# Changing an antibody against an AraC-type domain

Our target was an AraC-type arabinose-binding/dimerisation domain-containing protein.

Target sequence: MPRLIASPTVVQAAGNKPKRIEEFVGRVNTQTEGVSVARMKSPPGWIEPGQRPDFEEITVVLQGTVRVHHEAGVLEVPAGQAVITAPGEWVKYETPDGAEYIAICLPAFSPDTVHRDETP

Starting antibody Fv, numbered sequentially along each chain: VH: EVQLVESGGGVVQPGGSLRLSCVASGFTISNYIMNWVRQAPGKGLEWVAFVTTSRGIAYYAESVRGRFTISRDDSKNTVFLQMDSLRPEDTAIYYCAKDSYQLGNPDSGDYFDHWGQGTLVTVSS VL: QSALTQPASVSGSPGQSITISCTGTTSDVGLFNFVSWYQQHPGKAPKAIIFDVSKRPSGISNRFSGSKFGNTASLTISGLQAEDEADYYCAAAEIWGGLLFGGGTKVTVL

Co-folded model of the target and the binder:
């Protein structure tokens, strides 16, 4: 039987500017541990600390551009494209011009598994 | 030393136009979001517009949308505010302000860390 | 969006501590930790004195401190001095990226 997710739960975002995270599936909205699916509405000038997550993450960009820092350089992910990051990779996300995107984490996102760099 | 110097203010009649400039020194604006903030005489601060770093995307307060155009020329280290269809309520000191956000730096905070001295715009009939 | 609410004025004697309130809504001050404070002396440009609720820019005296509870942010000036006489504005980040300023508070040193 298909299950309707009638609405997401808005969860708190990391980073320097107000960003909206709408979790449709995950540990908060559906008590799901195997995967999380969230829609991100990220303002211009948003950046968060780097991270080394225990989870795989897939980012599908719907509008704008997500800038992904990694140990070898910088990857720009414009609307219509996606990026996949492996568990244990160091990454740092920012949206200089703003973006709307879908983030999918396997297993589901958790504050305990994201392993963000310490903020001074 | 970081400095922002505004110019281009003056007296204009309603319906007129002015173009403000903000020249930066001591840093290059290419990595920063740049803002205009205004202050009417005896009043508080009101954010007017900003322009983003990467693609130069402009954002406006509702009170000025459609009448004002913010732009940047990174080669001249200068931000502009084209003000058209001016109204008496646009009378203010206009400040150029730097967003603390820097490309790649998650520790920059979210505030306006440097301000110019401002330029006075008077719209009177 | 409505302006953030600040008292019109606050006064104190030299050496006292004073507190300026800044009340917003759940969608700005309440939801996010992106409150900043600006000092403006007469005829001068504003200067940032607090960001991210409680952090001080380089060169700002530790007599200035910030805090937040619920939808209200506060600026405290300890050891009040004559040069602290100025206007003070709070600002909050909004979801769409612009700053929403308070109406300002005139601080008078008696």
């Amino acid at each position: 039987m298909p299950r309707l997710i009638a609405s997401p739960t808005v969860v708190q975002a990391a980073g320097n500017k107000p960003k909206r995270i709408e979790e449709f599936v995950g540990r908060v909205n559906t008590q799901t541990e195997g995967v999380s699916v969230a829609r991100m509405k990220s303002p211009p000038g948003w950046i968060e600390p780097g991270q080394r997550p225990d989870f795989e993450e897939i980012t599908v960009v719907l509008q704008g551009t997500v800038r992904v820092h990694h140990e070898a350089g910088v990857l720009e992910v414009p609307a219509g494209q996606a990026v996949i990051t492996a568990p244990g990779e160091w990454v740092k996300y920012e949206t200089p011009d703003g973006a709307e995107y879908i983030a999918i984490c396997l297993p589901a996102f958790s504050p305990d598994t994201v392993h963000r760099d310490e903020t001074p | 030393e970081v400095q922002l110097v505004e110019s281009g203010g003056g007296v204009v009649q309603p319906g007129g136009s002015l173009r403000l400039s903000c020249v930066a020194s001591g840093f290059t604006i290419s990595n920063y979001i740049m803002n205009w903030v205004r202050q009417a005489p005896g009043k508080g601060l009101e954010w007017v517009a900003f322009v983003t770093t990467s693609r130069g995307i402009a954002y406006y307060a509702e009170s000025v949308r459609g009448r004002f155009t913010i732009s940047r020329d990174d080669s001249k280290n200068t931000v502009f505010l084209q003000m058209d269809s001016l109204r008496p309520e646009d009378t203010a000191i206009y400040y150029c302000a730097k967003d603390s956000y820097q490309l790649g730096n998650p520790d920059s905070g979210d505030y306006f860390d440097h301000w110019g001295q401002g330029t006075l715009v008077t719209v009177s009939s | 969006q409505s302006a953030l609410t600040q008292p019109a004025s606050v006064s104190g004697s030299p050496g006292q501590s004073i507190t300026i309130s800044c009340t917003g809504t759940t969608s700005d001050v309440g939801l996010f930790n992106f409150v900043s404070w600006y000092q403006q002396h007469p005829g001068k440009a504003p200067k940032a004195i607090i960001f991210d609720v409680s952090k001080r820019p380089s060169g700002i005296s530790n007599r200035f401190s910030g805090s937040k509870f619920g939808n209200t942010a506060s600026l405290t000036i300890s050891g009040l001095q004559a040069e602290d006489e100025a206007d003070y504005y709070c600002a909050a980040a909004e979801i769409w990226g612009g700053l929403l300023f308070g109406g300002g508070t005139k601080v008078t040193v008696l």

Every structure and every shift in binding here was computed rather than measured.

## VH Y59G and P106G

In the first step, VH Y59G and P106G placed the variant far below the starting design in predicted binding. VH Y59 had rested on target P44, and VH P106, in CDR-H3, on target I47, E48, P49 and K92. Glycine has no side chain to offer: the first contact vanished, and the second dwindled to a brush with I47. Either loss could have been costly.

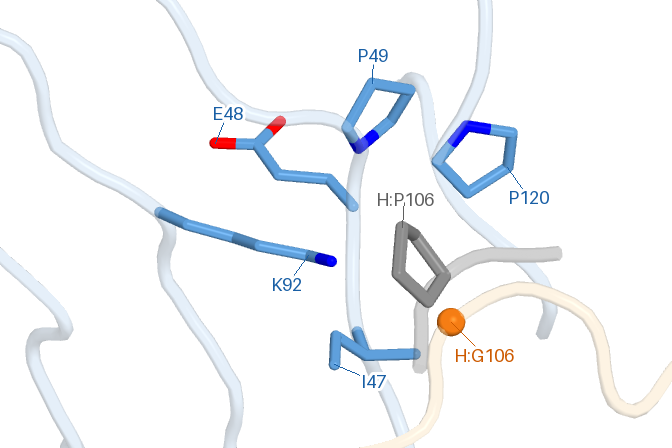
VH P106G beside target I47, E48, P49, K92 and P120, with the old side chain gray, the new one orange and the target's residues blue. These views use one predicted model apiece and draw its polar contacts as dashes; some don't hold up in repeat predictions, and the text doesn't count them.

## VH P106K and D107N, VL F34Y

VH P106K and D107N with VL F34Y seemed to diminish predicted affinity sharply. No reliable pose emerged, so we could only reason from the old one. Lysine might have brought a positive charge near target K92, while tyrosine added a hydroxyl to a ring that had lain along the target's G15–P18 loop.

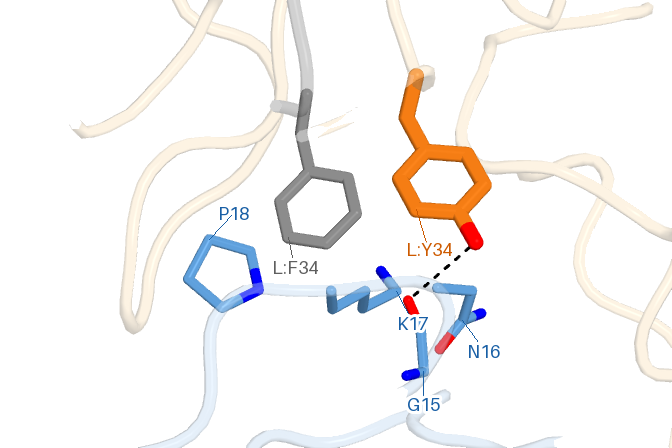
VL F34Y beside target G15, N16, K17 and P18.

## VH Y59T and G109R

Following VH Y59T and G109R, modelled binding was greatly reduced, again without a trustworthy pose. Threonine may have been too short to reach target P44. VH G109 had only grazed target N16, but its backbone freedom may have mattered to CDR-H3.

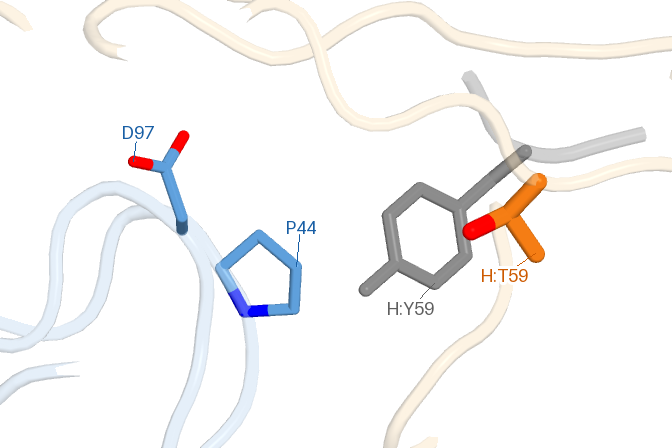
VH Y59T beside target P44 and D97.

## VH I33D and R55K

With VH I33D and R55K, the predicted interaction suffered badly, and the antibody could not be placed with confidence. VH I33 had packed against target P44, a nonpolar ring poorly suited to aspartate. Lysine kept the charge with which VH R55 had paired with target D97, making the aspartate the likelier suspect.

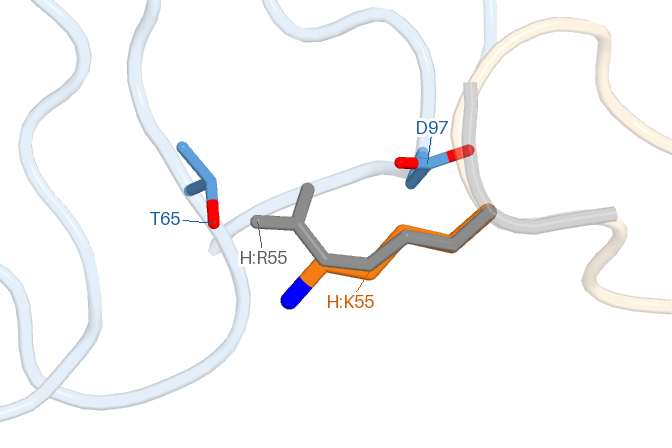
VH R55K near target T65 and D97, with the variant laid onto the earlier design's pose.

## VH G109P and VL G30E

The sequence containing VH G109P and VL G30E was predicted to bind much more loosely. Neither new residue held a steady contact, yet the pose shifted. Despite gains elsewhere, VH D99 lost its salt bridge to target K17, and VH Y101 lost both its packing on target I47 and its hydrogen bond to target E94. Proline may have reshaped CDR-H3.

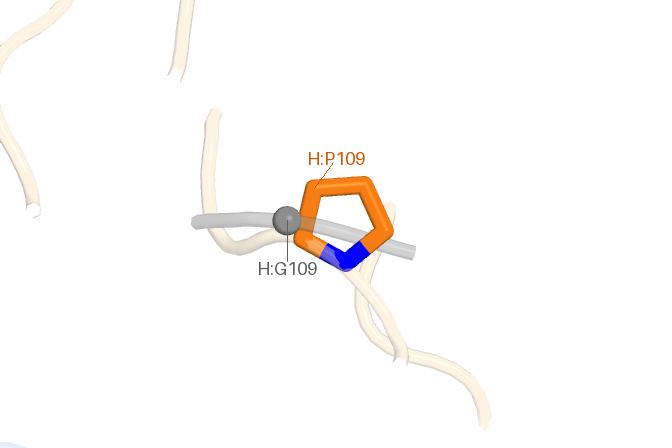
VH G109P, with the old binder laid onto the new pose and no target residue close enough to draw.

## VL V29P, G30E and I95V

For VL V29P, G30E and I95V together, computed affinity rose, and we carried all three forward. The contacts did not explain why. VL P29 made no steady contact, VL E30 skimmed target Q12, A13 and K19, and VL V95 grazed target P18 and P43 as isoleucine had. VH R55 even lost its salt bridge to target D97. Still, VL G30E now looked less likely to have caused the previous drop.

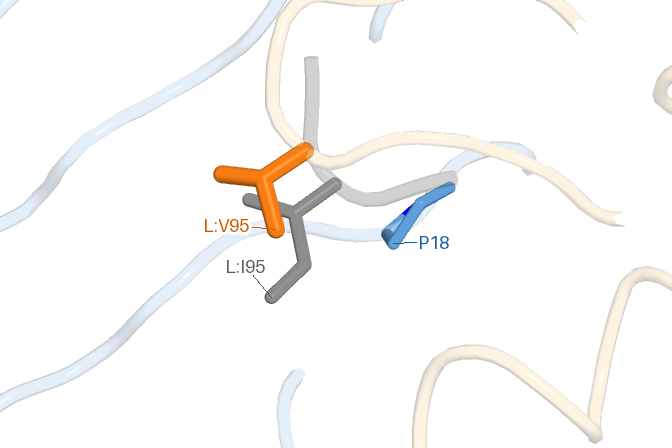
VL I95V beside target P18.

## VH I33N and T52S, VL F34N

VH I33N and T52S with VL F34N fell far below the best design so far in predicted binding, leaving no dependable pose. All three removed nonpolar surface: VH I33 and T52 had leaned on target P44, and VL F34 on target N16, K17 and P18. Serine could in principle have kept threonine's hydrogen bond to target D97, so lost packing was a plausible cause.

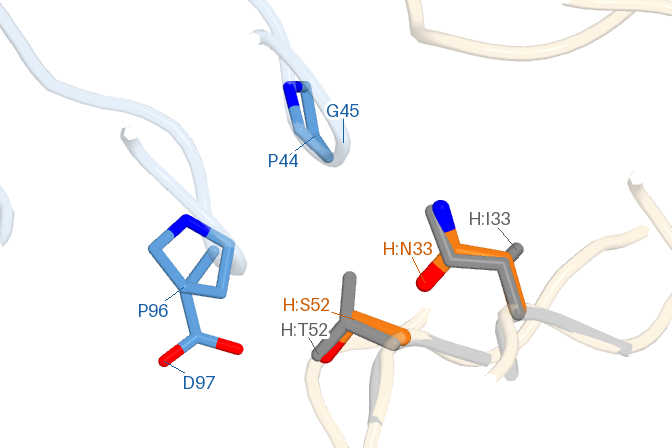
VH T52S and I33N near target P44, G45, P96 and D97, with the variant laid onto the earlier design's pose.

## VH R55M and D107P, VL F34L

VH R55M and D107P with VL F34L appeared to weaken modelled affinity. Methionine kept the packing and backbone hydrogen bond to target D97, and leucine covered the same target residues as phenylalanine. VH position 107, however, traded target P120 for N16, while VH Y101 left target P96 and VH P106 left target P49. That suggested a disturbed CDR-H3, though no single change could be blamed.

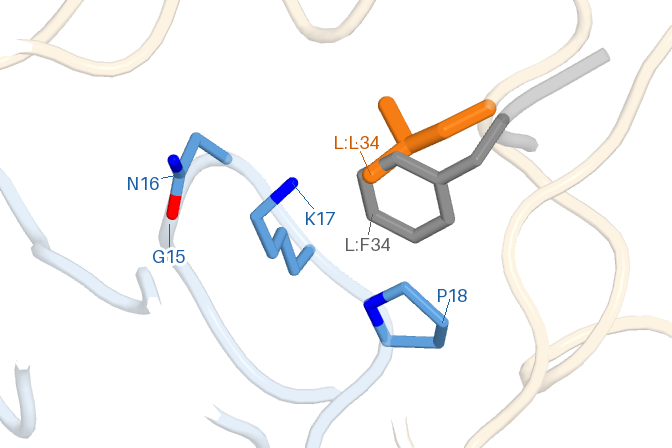
VL F34L beside target G15, N16, K17 and P18.

## VH G109D and VL D28Y

After VH G109D and VL D28Y, predicted binding dropped steeply, and the pose became uncertain. Neither original residue had more than a glancing contact, so the interface offered little explanation. But arginine, proline and now aspartate at VH position 109 had all accompanied large losses, hinting that the loop needed glycine there.

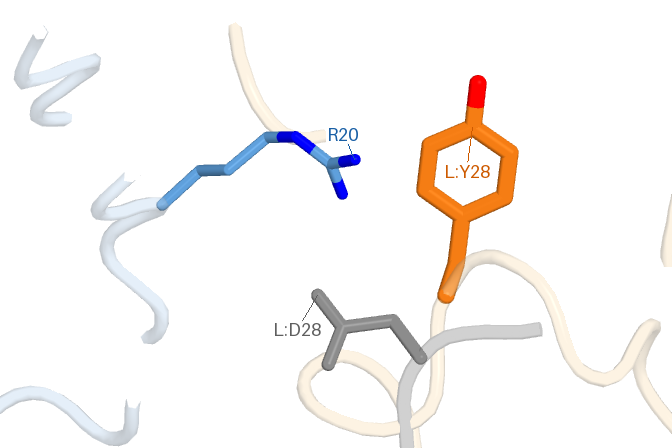
VL D28Y near target R20.

## VH F50L and R55H

The modelled interaction benefited from VH F50L and R55H, and both were kept. Leucine still packed on target P44, although VH T52 lost that contact. Histidine retained arginine's packing and backbone hydrogen bond to target D97 and added a side-chain hydrogen bond. Its compact ring may have suited that carboxylate, but the leucine could equally have supplied the gain.

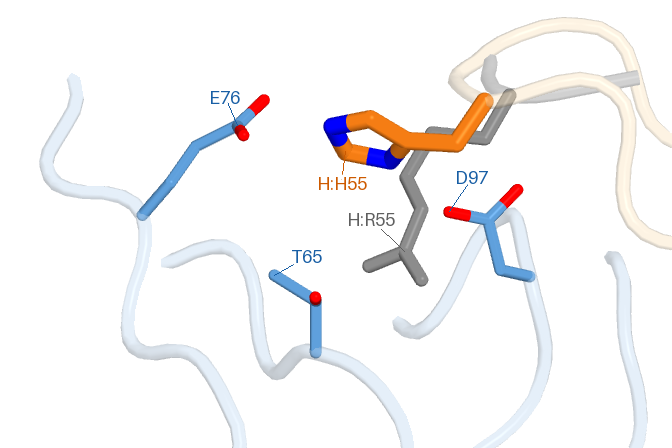
VH R55H near target T65, E76 and D97.

## VH H55K and G104Q

The sequence carrying VH H55K and G104Q was expected to bind more loosely than the best design so far. Lysine gave up the side-chain hydrogen bond to target D97 for one to target T65. Glutamine preserved the backbone hydrogen bonds to target K92 and E94 and reached target H69, but VH L103 lost target R67 and VH P106 lost K92. Making room for a side chain may have nudged the loop.

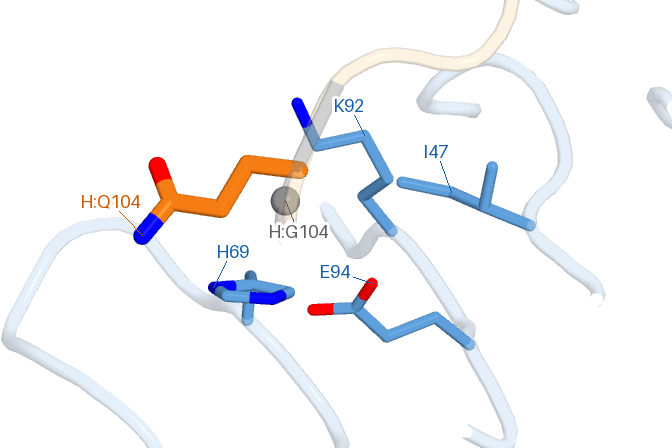
VH G104Q beside target I47, H69, K92 and E94.

## VH P106V and D110A

With VH P106V and D110A, predicted affinity rose, and this became the best design so far. Valine stayed on target I47 and K92 while releasing P49. Alanine still packed against target K17 but could form no salt bridge, so that charge pair was apparently dispensable. VH Y101 gained packing on target E94, and VH L103 lost target R67. Perhaps the loop settled better, though the step could not separate the two changes.

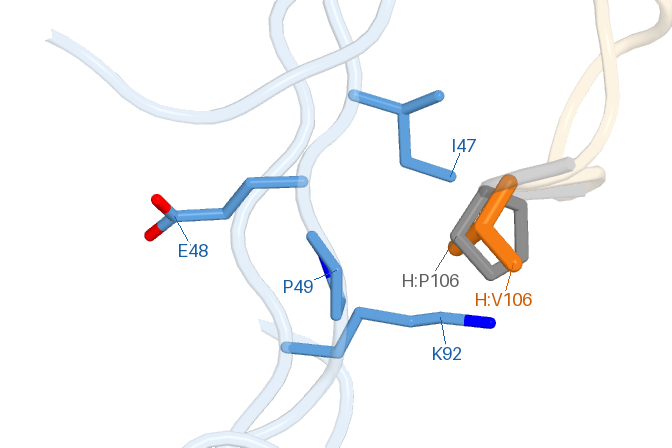
VH P106V beside target I47, E48, P49 and K92.

## VH G104Y and S108T

VH G104Y and S108T put the variant below the best design so far in computed binding. Tyrosine reached target H69, and threonine hydrogen-bonded to target N16. Against that, VH position 104 lost its backbone hydrogen bond to target K92, and VH Y101 its packing on target E94. The new contacts seemingly did not repay the disruption.

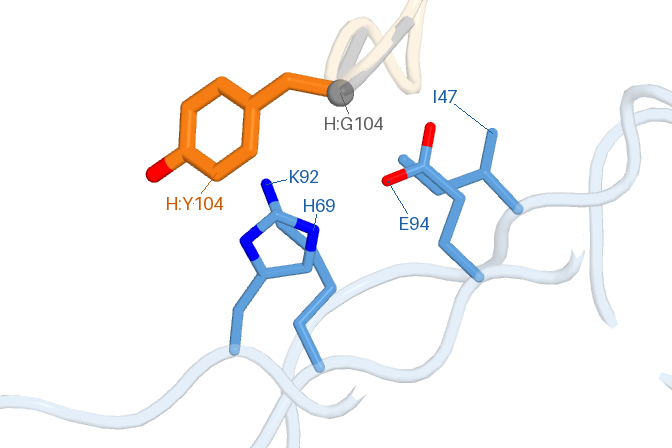
VH G104Y beside target I47, H69, K92 and E94.

## VH H55R and VL V95I

VH H55R and VL V95I, both returns to starting residues, seemed to leave predicted affinity about intact, and neither was adopted. Arginine's side chain hydrogen-bonded to target T65 in place of D97, while VH S54 picked up a bond to D97. Isoleucine kept valine's packing on target P18 and R20 but lost K41. Unless the two effects cancelled, neither histidine nor valine was essential here.

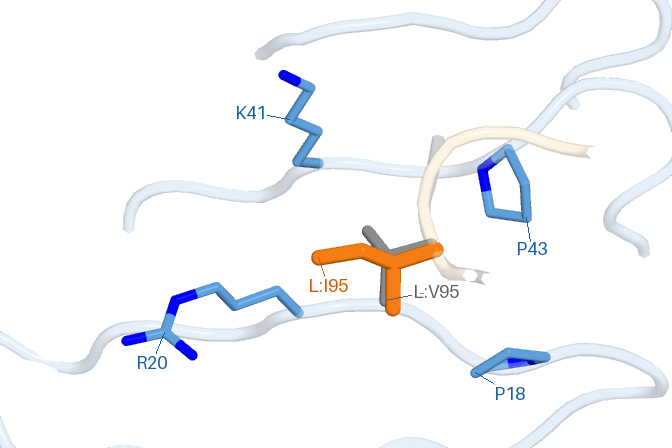
VL V95I beside target P18, R20, K41 and P43.

## VH G104R and S108N

Following VH G104R and S108N, modelled binding was reduced. Arginine touched target H69 and kept both backbone hydrogen bonds, while asparagine made no steady contact. VH V106 moved from target K92 toward E48 and P49, and VH Y101 lost its packing on target E94. Every side chain tried at VH position 104 had now reached H69 and unsettled neighbouring contacts, suggesting that glycine fitted best, although none was tested alone.

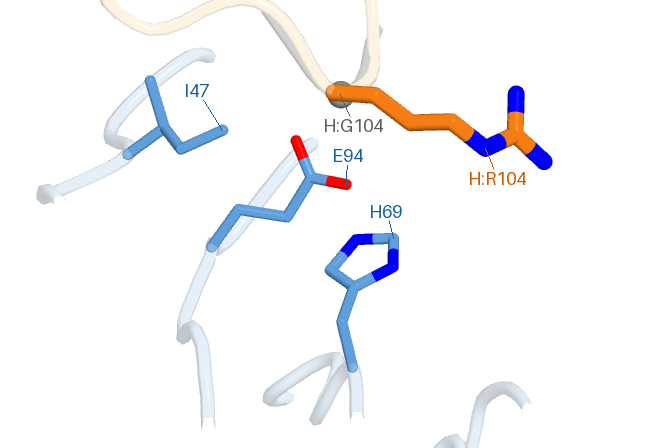
VH G104R beside target I47, H69 and E94.

## What the target wanted

The best design overall carried VH F50L, R55H, P106V and D110A with VL V29P, G30E and I95V. Its interface was confidently modelled, and its predicted binding far exceeded that of the start.

Final sequence: VH: EVQLVESGGGVVQPGGSLRLSCVASGFTISNYIMNWVRQAPGKGLEWVALVTTSHGIAYYAESVRGRFTISRDDSKNTVFLQMDSLRPEDTAIYYCAKDSYQLGNVDSGAYFDHWGQGTLVTVSS VL: QSALTQPASVSGSPGQSITISCTGTTSDPELFNFVSWYQQHPGKAPKAIIFDVSKRPSGISNRFSGSKFGNTASLTISGLQAEDEADYYCAAAEVWGGLLFGGGTKVTVL

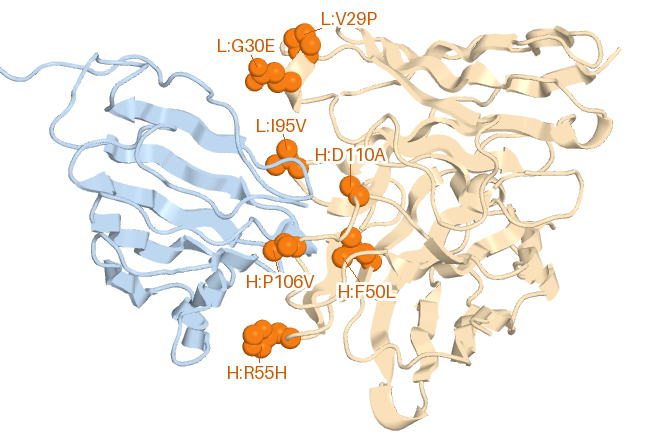
The final complex, with the target pale blue, the binder pale orange and side chains that differ from the start shown as orange spheres.

The predictions favored nonpolar cover for the target's exposed prolines: VH I33, L50 and Y59 on P44, VH L103 on P96, and VL F34, A93 and V95 on P18. Target D97 was held by hydrogen-bond donors, including VH T52 and position 55, where histidine or arginine appeared to serve.

In CDR-H3, they favored an acidic VH D99 against target K17, with alanine sufficient at VH position 110, and aromatic VH Y101 lying on target G45 and I47 while hydrogen-bonding to E94. Glycine at VH position 104 presented its backbone to target K92 and E94, and a compact nonpolar residue at VH position 106 met target I47 and K92.

Because the changes came in groups, the cautions remained inferences. The predictions favored avoiding polar replacements for VH I33 or VL F34, shortening VH Y59, glycine or lysine at VH position 106, and any of the replacements tried for VH G104 and G109.